Interviewer: A helical glutamine stands out at this site, meeting both CDR1 and CDR2 of the starting nanobody. It belongs to our target, an ABC transporter permease from Bacillota.

The target sequence is: MPKTGDTFITTLKKAHLEWGNYRFTGTRDVIYGEGYLQIPRTDAKRIGIYNSNHSSSVNTFNCNSADGFLSGVTLKASGSMEAGDVYAKQFQGSGNLQIIGAWFSHISAKIGDRVKVTWTSPTEIKIEKL

The starting nanobody is: QVQLVESGGGMVQPGGSLRLSCAASGFTFSIYFMSWVRRAPGKGPEWVSVISGNGSMKLYADSVKGRFTISRDNAKNTLYLQMNSLKPEDTALYYCAKSPKQGSSGRPDWGQGTQVTVSS

Here is the predicted structure of the unmutated complex.
Amino acid sequence: MPKTGDTFITTLKKAHLEWGNYRFTGTRDVIYGEGYLQIPRTDAKRIGIYNSNHSSSVNTFNCNSADGFLSGVTLKASGSMEAGDVYAKQFQGSGNLQIIGAWFSHISAKIGDRVKVTWTSPTEIKIEKL
Amino acid sequence: QVQLVESGGGMVQPGGSLRLSCAASGFTFSIYFMSWVRRAPGKGPEWVSVISGNGSMKLYADSVKGRFTISRDNAKNTLYLQMNSLKPEDTALYYCAKSPKQGSSGRPDWGQGTQVTVSS
Repeated sequence: MPKTGDTFITTLKKAHLEWGNYRFTGTRDVIYGEGYLQIPRTDAKRIGIYNSNHSSSVNTFNCNSADGFLSGVTLKASGSMEAGDVYAKQFQGSGNLQIIGAWFSHISAKIGDRVKVTWTSPTEIKIEKL
Repeated sequence: QVQLVESGGGMVQPGGSLRLSCAASGFTFSIYFMSWVRRAPGKGPEWVSVISGNGSMKLYADSVKGRFTISRDNAKNTLYLQMNSLKPEDTALYYCAKSPKQGSSGRPDWGQGTQVTVSS
């Protein structure tokens, strides 16, 4: 379980930054603006960030960005349901996959940029482009 | 070529309302994040609000939450900002902005702005 002061840094990759440009599924069309924030596996295990798509875990966090753009938005930690993952692989906007993409657009995010995630309480995080 | 034309600005008293419009052309309007940004006299740009291409996601600066409403009409390629309960500190040149595609090195496209003045 996350605790106050837990932190990790993640590097933005094409899949998470640009997913809304090309991801199509058999059940939905491309969602322009869709974006994700990767959680490295070692950090997910160390901090205890569980896959919220798995029936036994609820891992949603109130999120503020250091620049003030995101204020009190809910992020969900998620992973592959098909793979049965215990630990989360990414954050996504809870109920809206465009929330993180909007922040990426606001900060002019590009591949190789680094984002720091810090727990300010067990259920609250701050995110910051470094 | 991207064109963004703002309108609907003017002079109002505190507590008044205005509705800004932004006519968009030269791109597929419905797939881009669109924003309102304002520039008060002697100050840098301040982000006001953003809306996703399909309109399902809207965010507001804390200074305008509860007073301003962003919307879009994708059939008319038009972005709107409904401004209620206006205050003197809302006085600014208001710009419509088109976000670049995620991950691109491009910068936002801007309109020329429309002036909003709130004074007694």

How do the two fit together?

Designer: The structures and the effects on binding are all computed, so treat them as plausible estimates rather than measurements. Numbering runs sequentially along each chain, without an antibody scheme. That glutamine is target Q98, and binder F33, S52, S56 and M57 gather around it. Binder W47, V50 and L59 lie against target F69, while CDR3 reaches toward target L17 and N21. Each trial is compared with the parent sequence, meaning the best design so far.

Interviewer: Would the binder bind better or worse after F33→S, in CDR1?

Designer: Far worse, the prediction says. Binder F33 rests against target G33, Q98, G101 and A102, and with serine there is no reliable bound arrangement. Glycine and alanine leave room for a ring to approach the target's backbone, and serine is probably too small to fill that space.

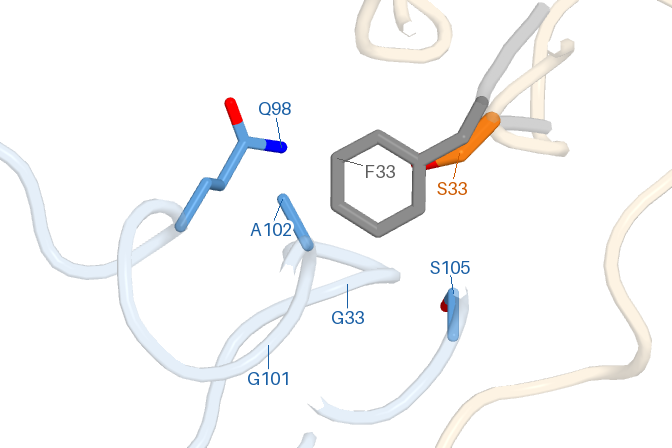
Binder F33→S beside target G33, Q98, G101, A102 and S105, with the old side chain gray, the new one orange and target residues blue. Each close-up shows one of several predicted models, with close polar atoms joined by dashes; the text goes by what most predictions agree on, which may be fewer bonds.

Interviewer: Assess whether the F33→W variant is likely to gain or lose affinity.

Designer: Likely to lose a great deal. The binder no longer settles convincingly on the target. Tryptophan is still aromatic, but its double ring may be too broad for the space phenylalanine occupies.

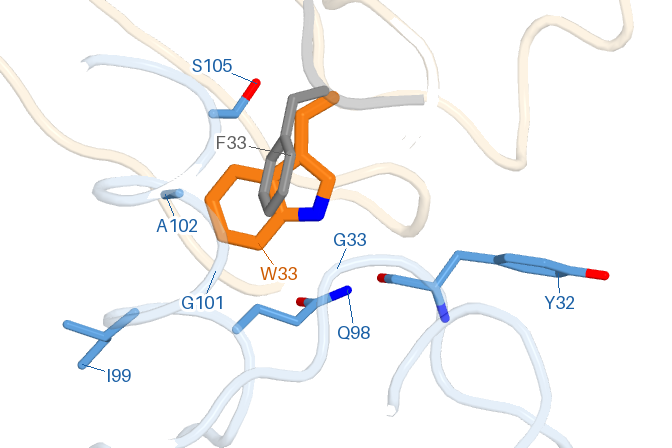
Binder F33→W, laid onto the parent's pose, near target Y32, G33, Q98, G101 and A102.

Interviewer: Is G103→Y, in CDR3, expected to keep, gain or lose binding?

Designer: It is expected to lose binding heavily. The glycine only grazes target L17, E18 and A109, and the variant cannot be placed with confidence. The loop may lack room for a ring, or need a backbone shape that glycine adopts easily.

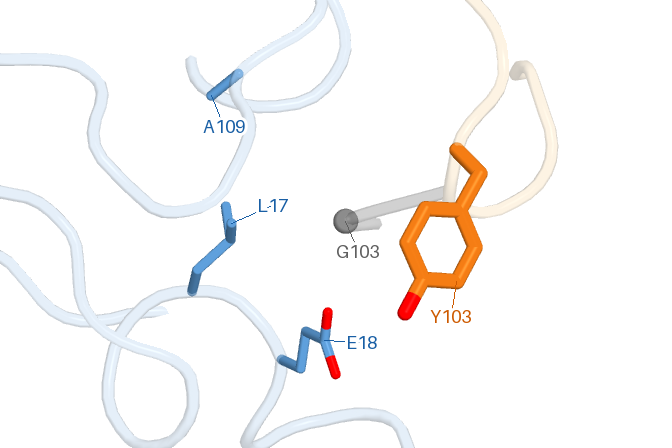
Binder G103→Y, laid onto the parent's pose, near target L17, E18 and A109.

Interviewer: Does the Q102→A variant, also in CDR3, lose affinity?

Designer: No, it gains predicted affinity and becomes the parent sequence. The glutamine hydrogen-bonds to the backbone of target L17 and E34, rests on target G33, and bonds through its own backbone to target N21. Alanine merely brushes the surface around target L17 and F104. Binder K101 also loses its packing with target N21, but binder G103 gains a backbone-to-backbone hydrogen bond with target A109. The smaller side chain may let the loop sit more comfortably.

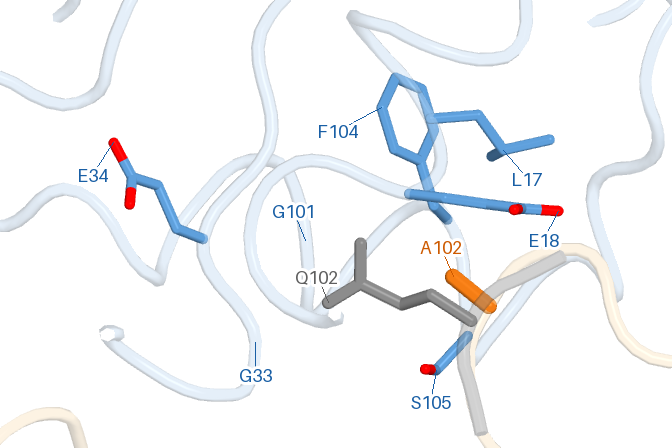
Binder Q102→A near target L17, E18, G33, E34 and F104.

Interviewer: Would binding be better or worse after F33→K?

Designer: Much worse, as modelled, with no dependable placement. A flexible, charged chain is presumably a poor replacement for a flat ring over target G101 and A102, where its charge would be costly to bury.

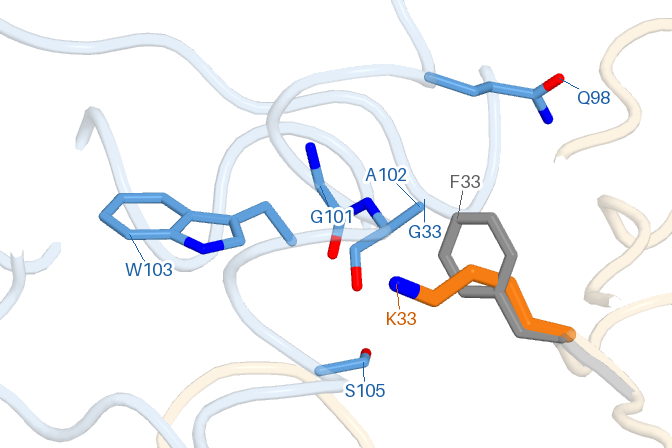
Binder F33→K, laid onto the parent's pose, near target G33, Q98, G101 and A102.

Interviewer: Is L59→Y, in CDR2, likely to gain or lose affinity?

Designer: Likely to lose it by a wide margin. The leucine sits against target F69, whereas tyrosine leaves the docking uncertain. Aromatic rings can pair well, but this longer, stiffer side chain may not fit where leucine does.

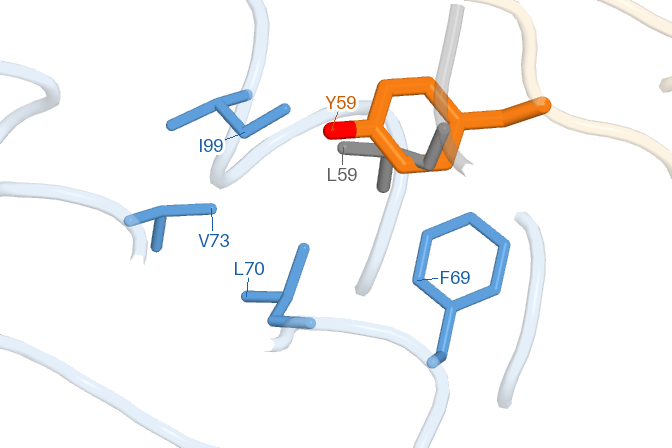
Binder L59→Y near target F69, L70, V73 and I99.

Interviewer: I would like to know whether F33→W keeps, gains or loses binding on the parent sequence carrying Q102→A.

Designer: It is again predicted to lose badly. Phenylalanine has the same partners as before, and tryptophan still yields no trustworthy complex. The CDR3 substitution apparently makes no extra room here.

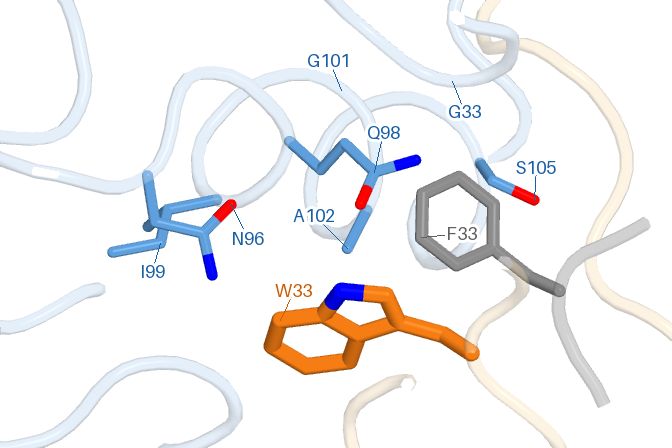
Binder F33→W near target G33, N96, Q98, G101 and A102.

Interviewer: Does the P100→L variant, in CDR3, lose affinity?

Designer: Yes, the computed loss is large. The proline only skims target S105, yet the leucine variant has no clear binding position. That faint contact does not explain the result, though proline's rigid ring may hold the loop in shape.

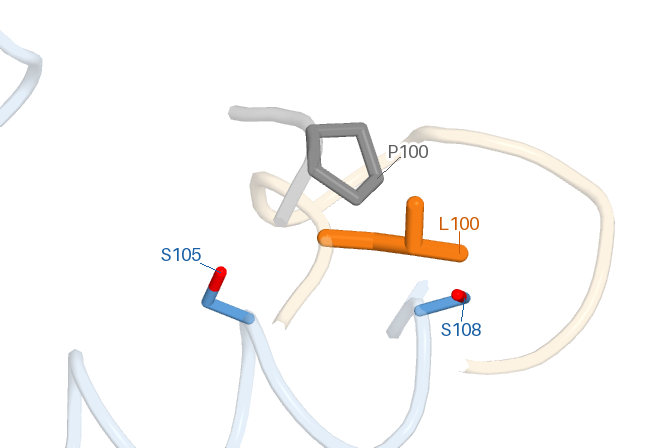
Binder P100→L near target S105 and S108.

Interviewer: Would the binder do better or worse after S104→G, further along CDR3?

Designer: Neither, predicted binding is similar, and the parent sequence keeps its serine. Both residues make only glancing contact with target K110, so the hydroxyl seems to contribute little.

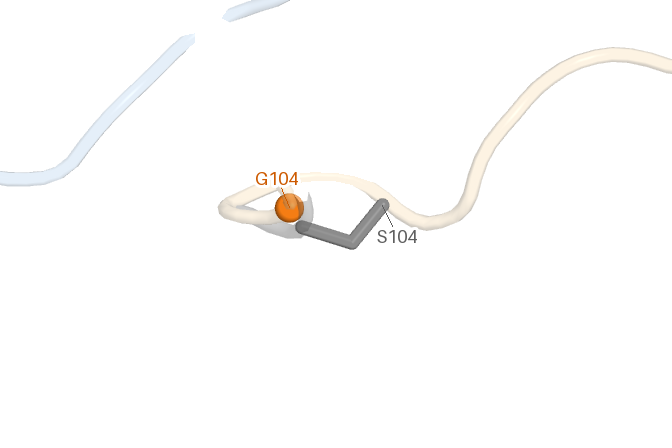
Binder S104→G, with no target residue close enough to be drawn.

Interviewer: Assess whether F33→Y is likely to gain or lose affinity.

Designer: Likely to lose affinity. Tyrosine keeps the packing on target G33, G101 and A102, adds target S105, and hydrogen-bonds to the backbone of target G33, Q98 and A102. Binder M57 also gains contact with target A102, but the ring's packing on target Q98 goes. The new bonds may not repay the cost of stripping water from the hydroxyl and fitting it in.

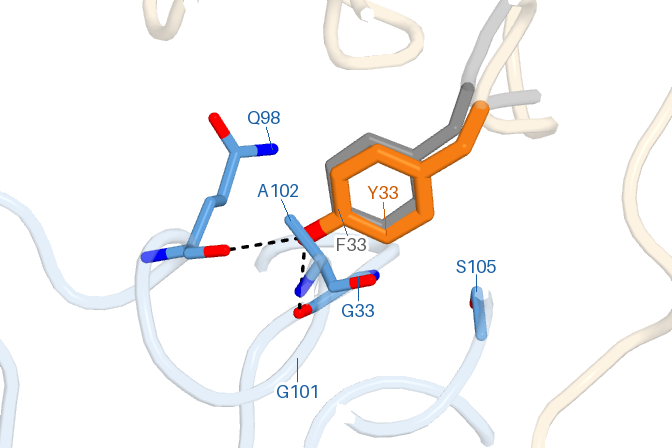
Binder F33→Y near target G33, Q98, G101, A102 and S105.

Interviewer: Should we expect M57→K, in CDR2, to keep, gain or lose binding?

Designer: Expect a severe loss. In the parent sequence, methionine lies along target N96 and Q98, while lysine gives no credible bound structure. Although those neighbours are polar, the spot seems to suit an uncharged, greasy side chain.

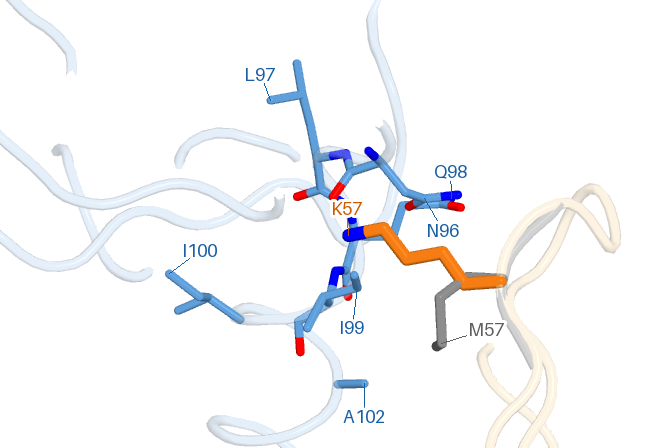
Binder M57→K, laid onto the parent's pose, near target N96, Q98, I99 and A102.

Interviewer: Does the S99→L variant, in CDR3, lose affinity?

Designer: No, predicted affinity rises greatly, and the substitution is carried forward. Serine hardly reaches target S105, whereas leucine presses against it. Binder F33 now meets target S105 too, and binder P100 rests on target S108. Leucine probably fills a gap, helping CDR1 and CDR3 close around the helix.

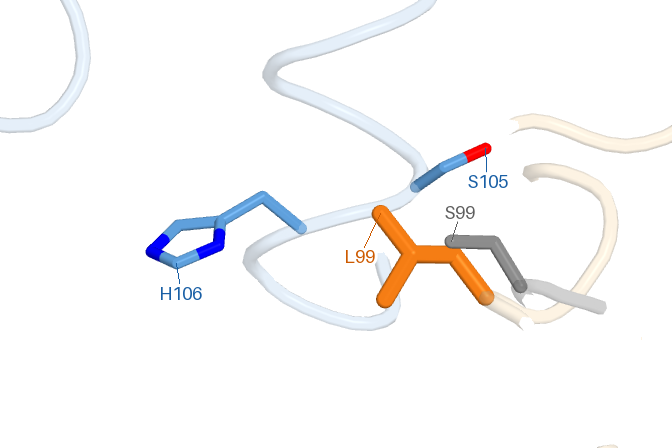
Binder S99→L near target S105 and H106.

Interviewer: Would binding be better or worse after K101→Y, in the same loop?

Designer: Worse, by the prediction. Lysine lightly touches target N21 and S105, and tyrosine makes fuller contact with target N21. The contacts alone do not account for the loss.

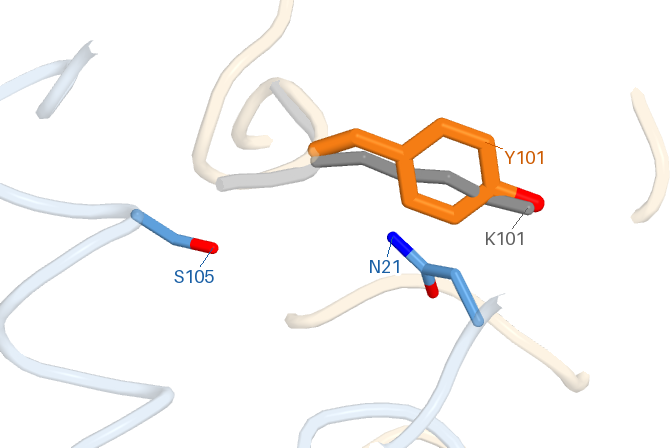
Binder K101→Y near target N21 and S105.

Interviewer: Is S56→F, in CDR2, likely to gain or lose affinity?

Designer: Likely neither; modelled affinity holds, and the parent sequence stays. Serine hydrogen-bonds to target Q98 and, through its backbone, to target N96. Phenylalanine only brushes both, but binder N54 picks up a hydrogen bond to target Q98, which may compensate.

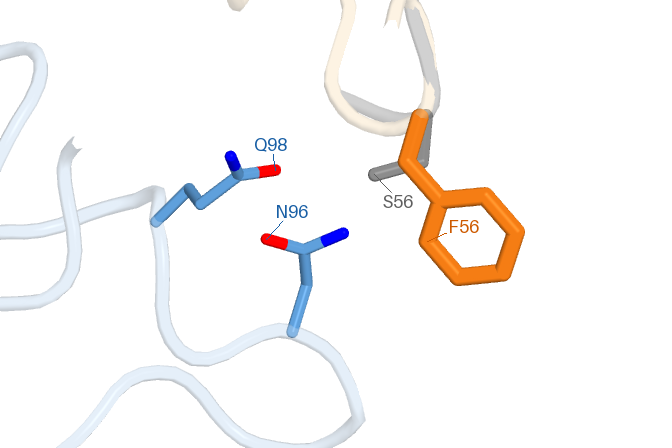
Binder S56→F near target N96 and Q98.

Interviewer: Tell me whether M57→L is expected to keep, gain or lose binding.

Designer: It is expected to gain binding, and it joins the parent sequence. Leucine keeps methionine's contacts with target N96 and Q98 and also reaches target I99. Binder N54 gains a hydrogen bond to target Q98, while binder S52 stops packing against that residue. Leucine is hydrophobic like methionine but branched and less flexible, which may give a snugger fit.

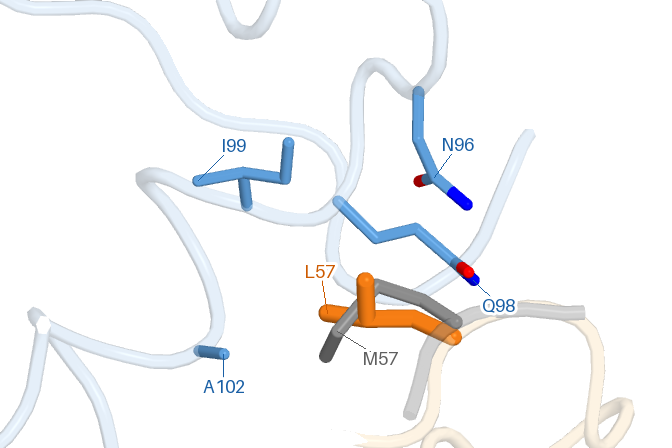
Binder M57→L near target N96, Q98, I99 and A102.

Interviewer: With both new leucines in place, does F33→W lose affinity?

Designer: Yes, predicted affinity falls sharply. Phenylalanine now covers target S105 as well as its original partners, and tryptophan once more leaves the complex unresolved. The same outcome on different parent sequences suggests a local limit on size.

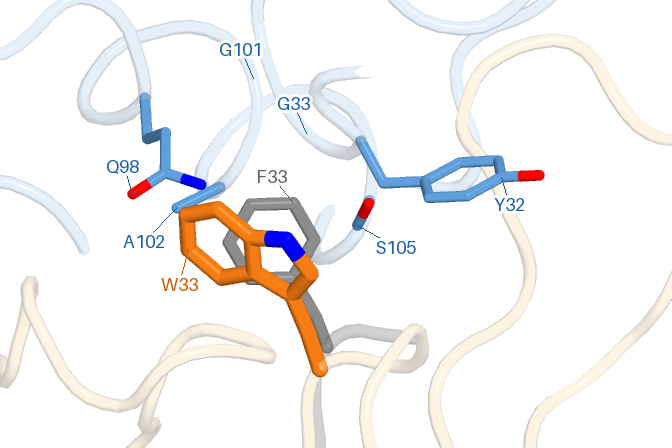
Binder F33→W near target Y32, G33, Q98, G101, A102 and S105.

Interviewer: Would the binder bind better or worse after A102→V, in its CDR3?

Designer: Worse, as computed, so alanine stays. By now it nestles against target L17 and F104. Valine keeps both and adds target G101, and binder S56 gains a hydrogen bond to target N96. However, binder G103 loses its backbone bond with target A109, binder P100 its packing on target S108, and binder N54 its bond to target Q98. Like glutamine, valine may be too bulky for the loop to seat well.

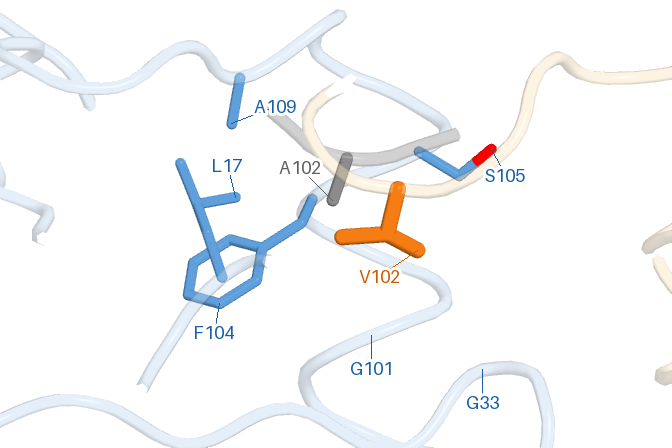
Binder A102→V near target L17, G101, F104, S105 and A109.

Interviewer: Which variant ranks highest overall?

Designer: The one carrying Q102→A, S99→L and M57→L. It is predicted to bind far better than the starting nanobody, with a confidently modelled interface.

Its sequence is: QVQLVESGGGMVQPGGSLRLSCAASGFTFSIYFMSWVRRAPGKGPEWVSVISGNGSLKLYADSVKGRFTISRDNAKNTLYLQMNSLKPEDTALYYCAKLPKAGSSGRPDWGQGTQVTVSS

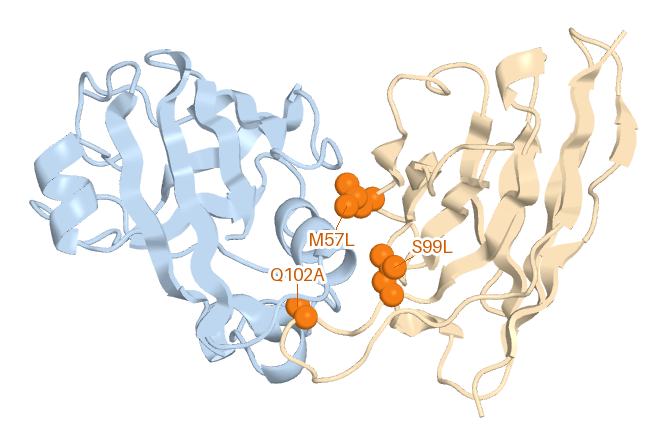
The whole final complex, with the target pale blue, the binder pale orange and the side chains that differ from the start as orange spheres.

Interviewer: What does this target want from a binder?

Designer: The predictions favor close hydrophobic packing along the target's helical stretch from Q98 to H106. At the centre is phenylalanine at binder position 33, lying over target G101 and A102. Leucine at binder 57 meets target N96, Q98 and I99, and leucine at binder 99 covers target S105. Alongside, binder W47, V50 and L59 surround target F69, and binder S52, N54 and S56 offer hydrogen bonds to target Q98.

In CDR3, they favor proline at 100, lysine over tyrosine at 101, a small alanine at 102 against target L17 and F104, and glycine at 103, whose backbone pairs with target A109. Binder positions 56 and 104 each tolerate the one alternative tried.

They argue against serine, lysine, tyrosine or tryptophan at binder 33, lysine at 57, tyrosine at 59 or 103, leucine at 100, and extra bulk at 102. On this surface, a side chain that fits appears to matter more than one that adds hydrogen bonds.